The target is a bacterial nucleoside triphosphate pyrophosphatase: MVIHNAEGKALEIAQKHKNSYILGVDTIGAYQNHILNKPKDFEDAKRMLKILSGTTHEVLSGLCFVLTGEKGQIVKKKTCAERTSVTFAKMSEQEIESYINSGESMDKAAAFAIQGLGSLFIEKIDGDYFNVIGLPVFRLGRIFKEFGERLVG

The starting design was a 64-residue minibinder: MKSIIIIFKPDGEVEAKFSLDDSDTWYEFSFESDPEDKPLSSEDKVKLALRAIELLFEEIKKKQ

Predicted starting complex, target first:
């Protein structure tokens, strides 16, 4: 799913650009059977954090890198995926309420910010941390290295 | 869903845009190679890509 979406965006842009490199990246959190948007109120944030509490969730990015030629044709295309696992510590109801009352959670998807106070509840990350915030730097670096090699050759 | 698009144009201009959720709101910025960098070498193109990453970090950080 994320690879297909990233590829579609990159190819759409590629139709409009000659002799160009286009990179598309789509990132989503996989919360099992749950859709976790921004919370509507305190109780909604509490529900979301209870879902995350004591579980491991996946962050998935799809990447597509495209090179167009002088006639706008696709010269090269590479797709790949990046997966990072995020494990939440079990949170007591009091910890959840205290976190929500900090004011950080209400404008964040899943009521949670890994770059803020929410980091106190992350037990471990398996994979690229930057993928969690939507910028899979390690995988991008590998793609850009290929980018440089092809631009020379 | 968060989304990023980066376009490396043949004239050395780099256009980047990103979305932090499924809304229709996209944030955009662009930059180009230093005017003193004439024909772009392979090393210059890699440096542009790394600069795009650096700027994306800063812009995404501002919008969180």
């Amino acid at each position: 799913m994320v690879i297909h979406n990233a590829e579609g965006k990159a190819l759409e842009i590629a139709q409009k650009h000659k002799n160009s490199y286009i990179l598309g990246v789509d990132t989503i959190g996989a919360y099992q059977n749950h859709i976790l948007n921004k919370p509507k109120d305190f109780e909604d944030a509490k529900r979301m954090l209870k879902i995350l509490s004591g579980t491991t969730h996946e962050v998935l990015s799809g990447l597509c890198f495209v090179l167009t030629g002088e006639k706008g044709q696709i010269v090269k295309k590479k797709t790949c995926a990046e997966r990072t696992s995020v494990t939440f510590a079990k949170m007591s109801e009091q910890e959840i309420e205290s976190y929500i009352n900090s004011g950080e959670s209400m404008d964040k998807a899943a009521a949670f910010a890994i770059q803020g106070l929410g980091s106190l509840f992350i037990e471990k990350i398996d994979g690229d941390y930057f993928n969690v915030i939507g910028l899979p730097v390690f995988r991008l670096g590998r793609i850009f290295k290929e980018f440089g090699e092809r631009l020379v050759g | 869903m968060k989304s990023i698009i980066i376009i490396f144009k043949p004239d050395g201009e780099v256009e980047a845009k990103f979305s932090l959720d499924d809304s229709d709101t996209w944030y955009e910025f662009s930059f180009e190679s230093d005017p003193e960098d004439k024909p772009l070498s392979s090393e210059d193109k890699v440096k542009l890509a790394l600069r795009a990453i650096e700027l994306l970090f800063e812009e995404i950080k501002k919008k969180q």

The binder's first strand ran alongside a target strand, with binder Lys2, Ile4, Ile6 and Phe8 making backbone hydrogen bonds to target Thr27, Val25, Leu23 and Tyr21, respectively. Beside it, the binder's helix covered a hydrophobic target surface including Phe130, Leu135 and Phe144. All structures and outcomes here are model predictions, and none was measured experimentally. Each edit was made on the best design so far, called the template.

## Design 1: Asp37

Changing aspartate 37 to leucine, in a binder loop, reduced predicted binding. Neither residue had a persistent target contact. Elsewhere, binder Val46 gained target Glu149, while binder Phe8 and Leu56 lost target Phe144 and Leu135, respectively. Any effect was presumably indirect.

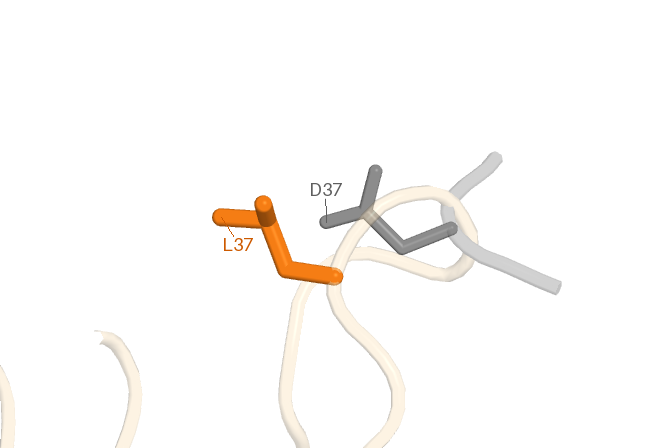
Aspartate 37 (gray) to leucine (orange), with no target residue (blue in other close-ups) near enough to draw. The close-ups each come from a single predicted structure, whose polar contacts are dashed; the description keeps to bonds found in a majority of the models.

## Design 2: Met1

Methionine 1 to glutamine, at the binder's N-terminus, left predicted binding essentially unchanged. Methionine had rested against target Asp26, whereas glutamine hydrogen-bonded to it and touched target Ile28. Binder Ser3 meanwhile lost its hydrogen bond to target Lys9, so gains and losses may have cancelled. The edit was not kept.

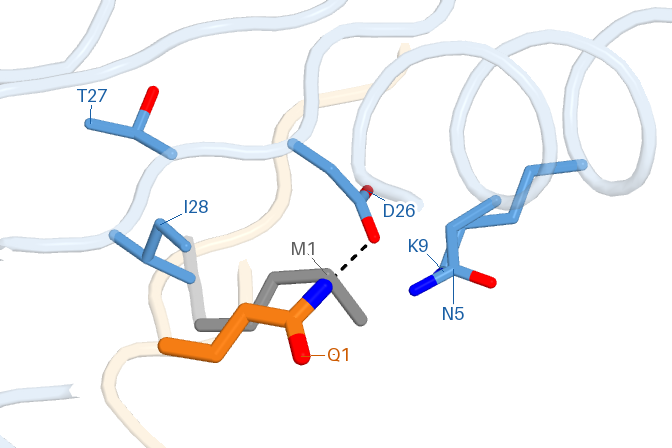
Methionine 1 to glutamine, with target Lys9, Asp26 and Ile28.

## Design 3: Ile7

Isoleucine 7 to proline, in the binder's first strand, brought a large predicted loss. Isoleucine had lain against target Ile13 and His17, and the variant could not be placed reliably. Proline lacks an amide hydrogen and restricts the backbone, so it probably disrupted the pairing strand.

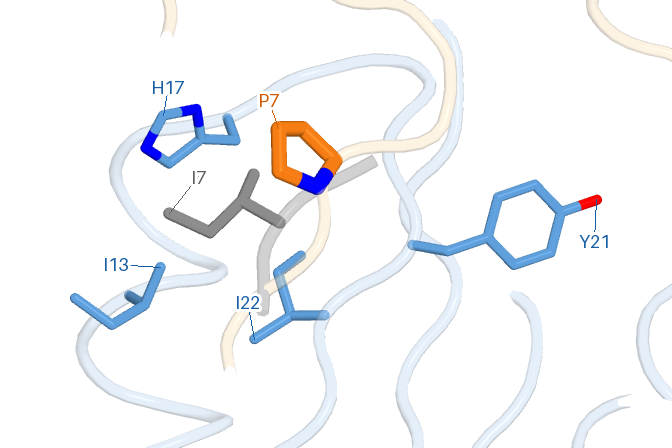
Isoleucine 7 to proline, overlaid on the template's pose, with target Ile13 and His17.

## Design 4: Ile4

With isoleucine 4 changed to threonine, in the same strand, predicted affinity was lower. The backbone bond to target Val25 survived, but the side-chain contact with target Leu135 disappeared, and the binder's helix contacts rearranged. Threonine has isoleucine's strand-friendly branching but is smaller and polar, which likely suited this greasy spot less well.

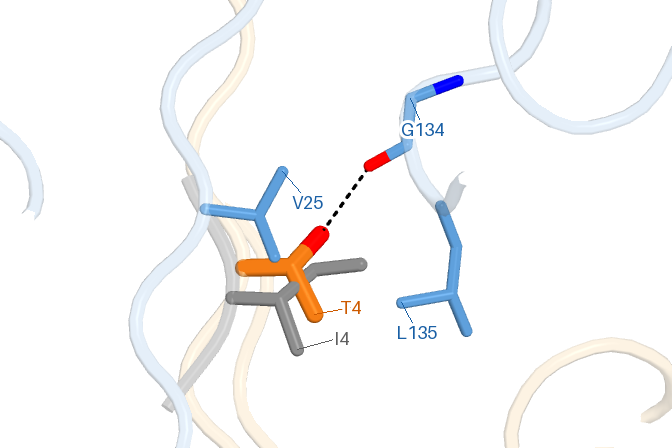
Isoleucine 4 to threonine, with target Val25, Gly134 and Leu135.

## Design 5: Phe8

Phenylalanine 8 to lysine, late in the binder's first strand, was predicted to be very harmful. Phenylalanine had paired with the backbone of target Tyr21 and set its ring against target Tyr21 and Phe144. Lysine only grazed target Asn19 and Ser20, the binder shifted, and its Lys2 and Ser3 lost hydrogen bonds. A charge was probably poorly tolerated among these aromatic rings.

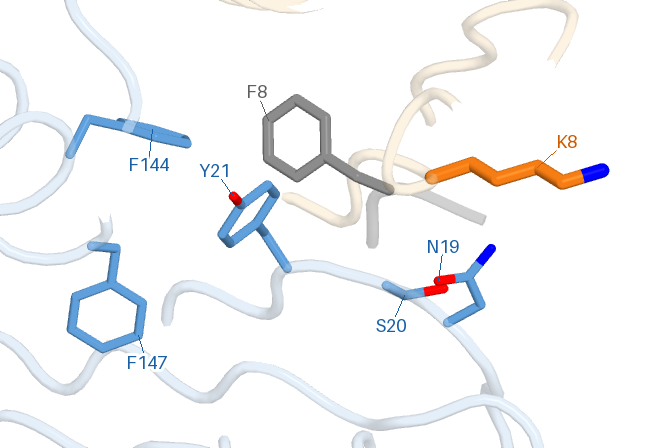
Phenylalanine 8 to lysine, with target Asn19, Ser20, Tyr21 and Phe144.

## Design 6: Phe8

Changing phenylalanine 8 to glutamate sharply reduced predicted binding. No dependable pose emerged, so new contacts could not be assigned. Since both charges fared badly, the likely problem was trading a hydrophobic ring for a group that needs water.

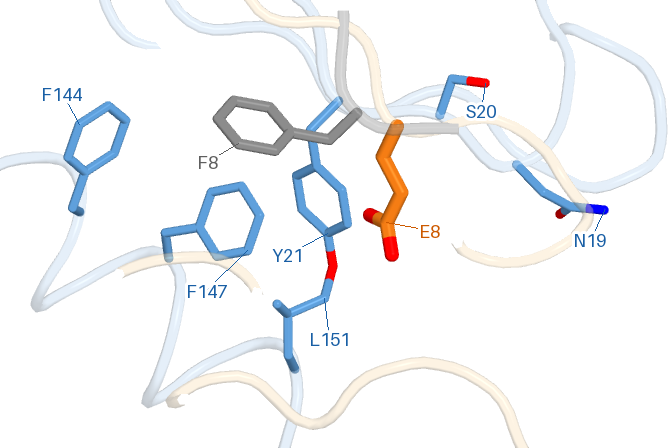
Phenylalanine 8 to glutamate, overlaid on the template's pose, with target Tyr21, Phe144 and Phe147.

## Design 7: Phe8

Phenylalanine 8 to alanine gave a predicted loss, though a smaller one than either charge. Alanine kept the backbone bond to target Tyr21 but gave up the ring's contacts with target Tyr21 and Phe144. This suggests that the ring itself contributed, and that charge added a further penalty.

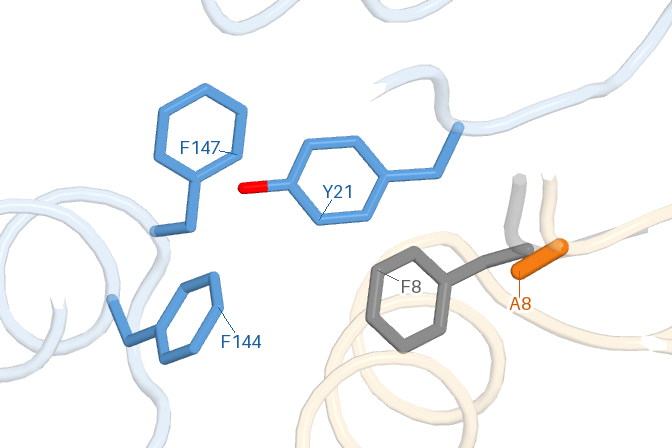
Phenylalanine 8 to alanine, with target Tyr21, Phe144 and Phe147.

## Design 8: Ile7

Isoleucine 7 to phenylalanine was predicted to be harmless, but no gain. The ring retained target Ile13 and His17 and also reached target Ser20 and Ile22, while binder Lys2 and Ser3 lost hydrogen bonds to target Ile133 and Lys9, respectively. The site apparently had room for a larger hydrophobic group without rewarding it. The template kept isoleucine.

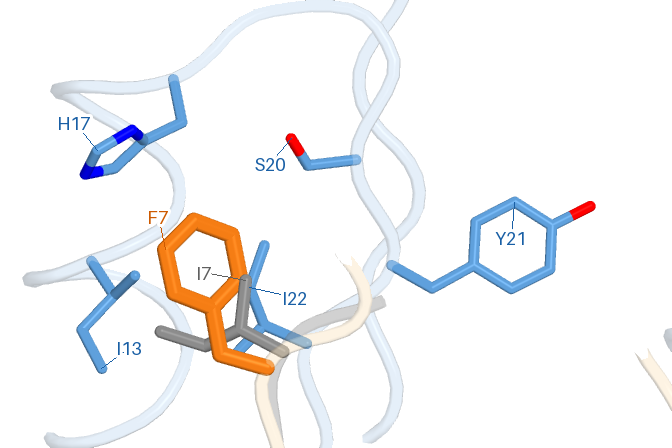
Isoleucine 7 to phenylalanine, with target Ile13, His17, Ser20 and Ile22.

## Design 9: Ser3

After serine 3 was changed to methionine, early in the first strand, the binder was predicted to bind worse. Serine had hydrogen-bonded to target Lys9 and Asp26, whereas methionine merely lay against them and target Asn5. Designs 2 and 8 had lost the Lys9 bond at no net cost, so the missing Asp26 bond or the extra bulk is the likelier cause.

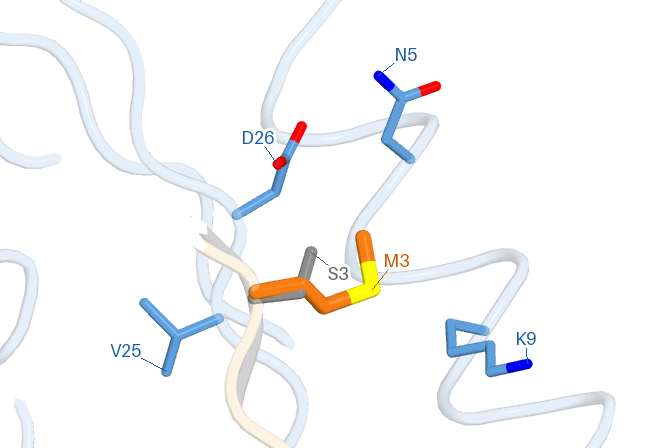
Serine 3 to methionine, with target Asn5, Lys9 and Asp26.

## Design 10: Lys45

Lysine 45 to leucine, in the binder's helix, improved predicted binding. Lysine had only brushed target Leu151, while leucine settled against target Tyr21. A nonpolar side chain probably covered that aromatic surface without the cost of pulling a charge out of water. This design replaced the starting one as the template.

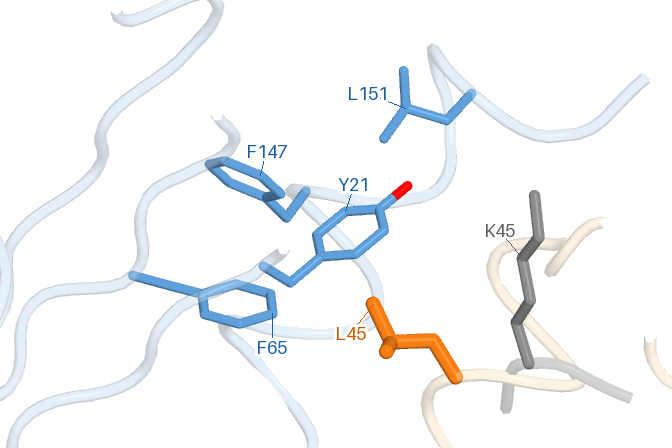
Lysine 45 to leucine, with target Tyr21, Phe65 and Leu151.

## Design 11: Leu45

Changing leucine 45 to phenylalanine left predicted affinity about the same. The ring kept target Tyr21 and added target Phe65, Phe144 and Glu149. Hydrophobic character seems to have mattered more here than size or a wider footprint, and leucine stayed.

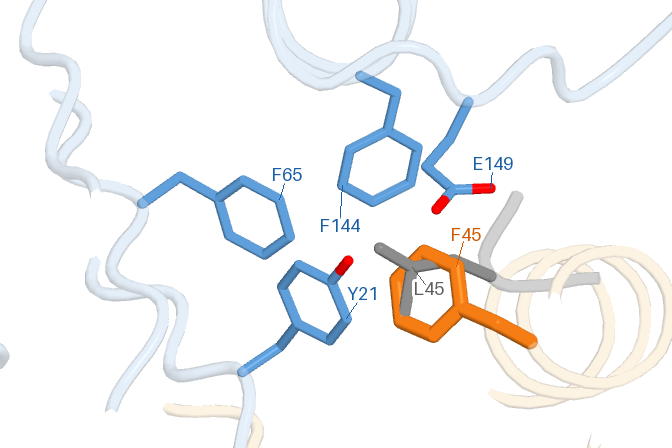
Leucine 45 to phenylalanine, with target Tyr21, Phe65, Phe144 and Glu149.

## Design 12: Trp26

Tryptophan 26 to tyrosine, in a binder loop, was predicted to be harmful. Tryptophan had leaned on target Lys9, but tyrosine found no lasting partner. Other losses included the salt bridge from binder Asp21 to target Lys38. The broad indole may have reached the lysine's aliphatic stem where the smaller ring could not.

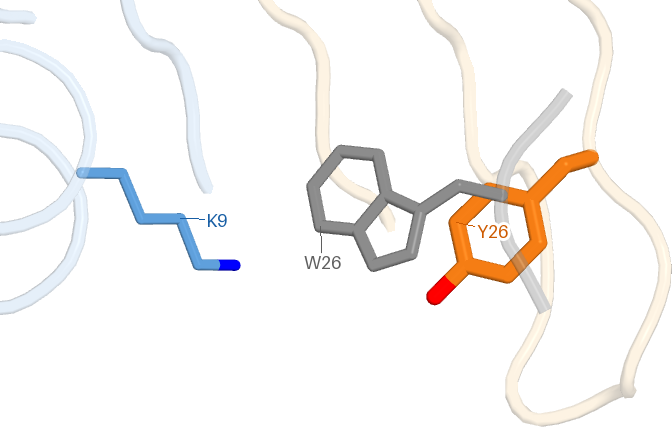
Tryptophan 26 to tyrosine, with target Lys9.

## Design 13: Phe57

With phenylalanine 57 changed to tryptophan, late in the binder's helix, predicted binding was about unchanged. Both rings touched target Phe130 and Ile133, although tryptophan lost target Leu135. The patch apparently accepted either aromatic residue, and the template retained phenylalanine.

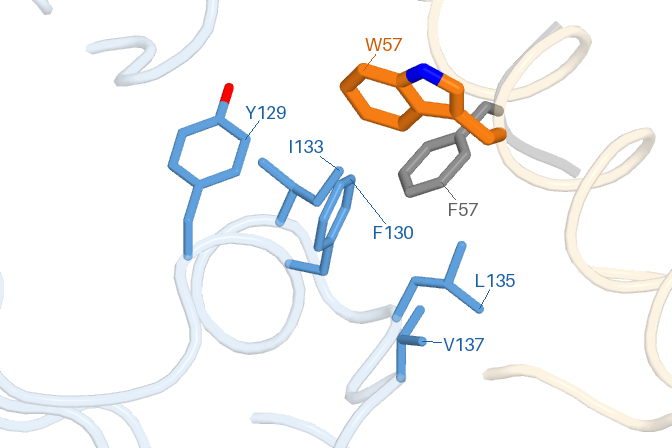
Phenylalanine 57 to tryptophan, with target Phe130, Ile133 and Leu135.

## Design 14: Glu43

Glutamate 43 to alanine, early in the binder's helix, produced a predicted gain. Neither residue touched the target consistently, so the contacts do not explain it. Alanine may have favored the helix, or removing a negative charge may have eased longer-range repulsion. This design, which also carried Leu45, became the template.

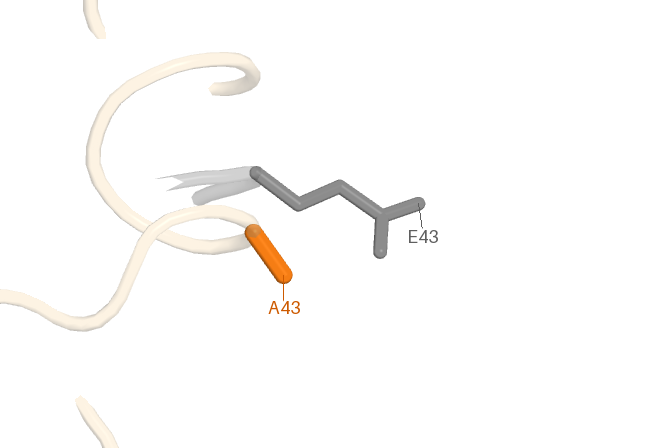
Glutamate 43 to alanine, with the old binder overlaid on the new pose and no target residue near enough to draw.

## Design 15: Phe8

Phenylalanine 8 to tryptophan lowered predicted affinity. The template's phenylalanine now touched only target Tyr21; tryptophan kept that contact and its backbone bond while adding target Phe65 and Phe144. However, the binder moved, separating its Leu45 from target Tyr21 and breaking its Asp21 salt bridge to target Lys38 and its Ser42 hydrogen bond to target Glu149. The larger ring probably fitted only at the expense of the surrounding interface.

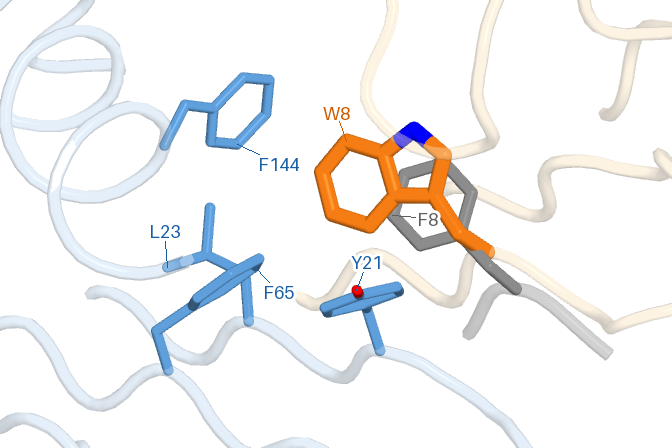
Phenylalanine 8 to tryptophan, with target Tyr21, Leu23, Phe65 and Phe144.

## Design 16: Lys2

Lysine 2 to proline, at the start of the binder's first strand, reduced predicted binding. A backbone bond to target Thr27 remained, but packing moved from target Ile133 to Gly134, and binder Met1 lost target Asp26. Proline may have distorted the strand's end, a milder disturbance than it caused at position 7.

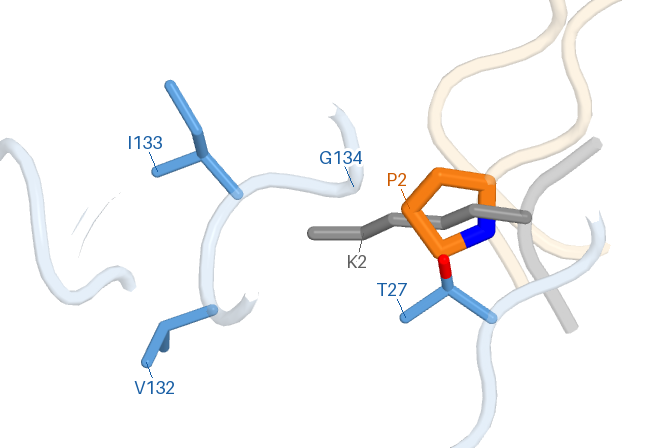
Lysine 2 to proline, with target Thr27, Ile133 and Gly134.

## The final design

Design 14 was the best overall, combining lysine 45 to leucine with glutamate 43 to alanine. It was predicted to bind far better than the starting design, and its interface was modelled with confidence.

Its sequence was: MKSIIIIFKPDGEVEAKFSLDDSDTWYEFSFESDPEDKPLSSADLVKLALRAIELLFEEIKKKQ

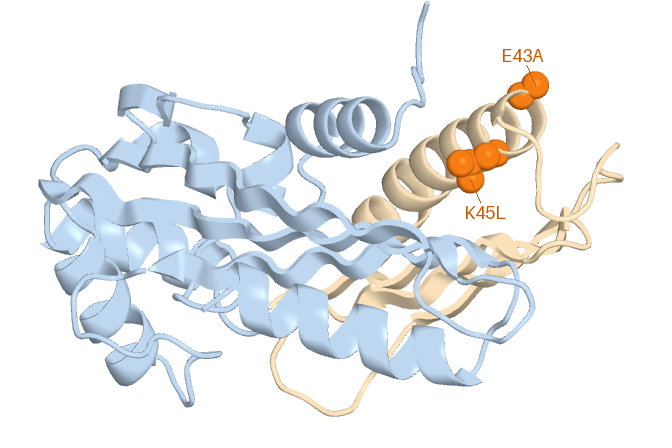
The final complex, with the target pale blue, the binder pale orange and the changed side chains, Ala43 and Leu45, as orange spheres.

## What the predictions favor

The predictions favor a proline-free binder strand, from positions 2 to 8, paired with target Tyr21 through Thr27. Along it, they prefer a small hydrogen-bonding residue at 3, facing target Lys9 and Asp26, and a hydrophobic one at 4, against target Leu135. Isoleucine or phenylalanine serves at 7. Position 8 is demanding: phenylalanine outperformed both alanine and tryptophan, and either charge was especially costly. Binder Ile5 and Ile6 also sat in the interface but were not varied.

On the binder's helix, the predictions favor leucine or phenylalanine at 45, against target Tyr21, and alanine over glutamate at 43, while accepting phenylalanine or tryptophan at 57. At loop position 26, they prefer tryptophan to tyrosine. Bulk added merely to touch more of the target is best avoided, since wider contacts at binder positions 7, 8 and 45 did not raise predicted affinity.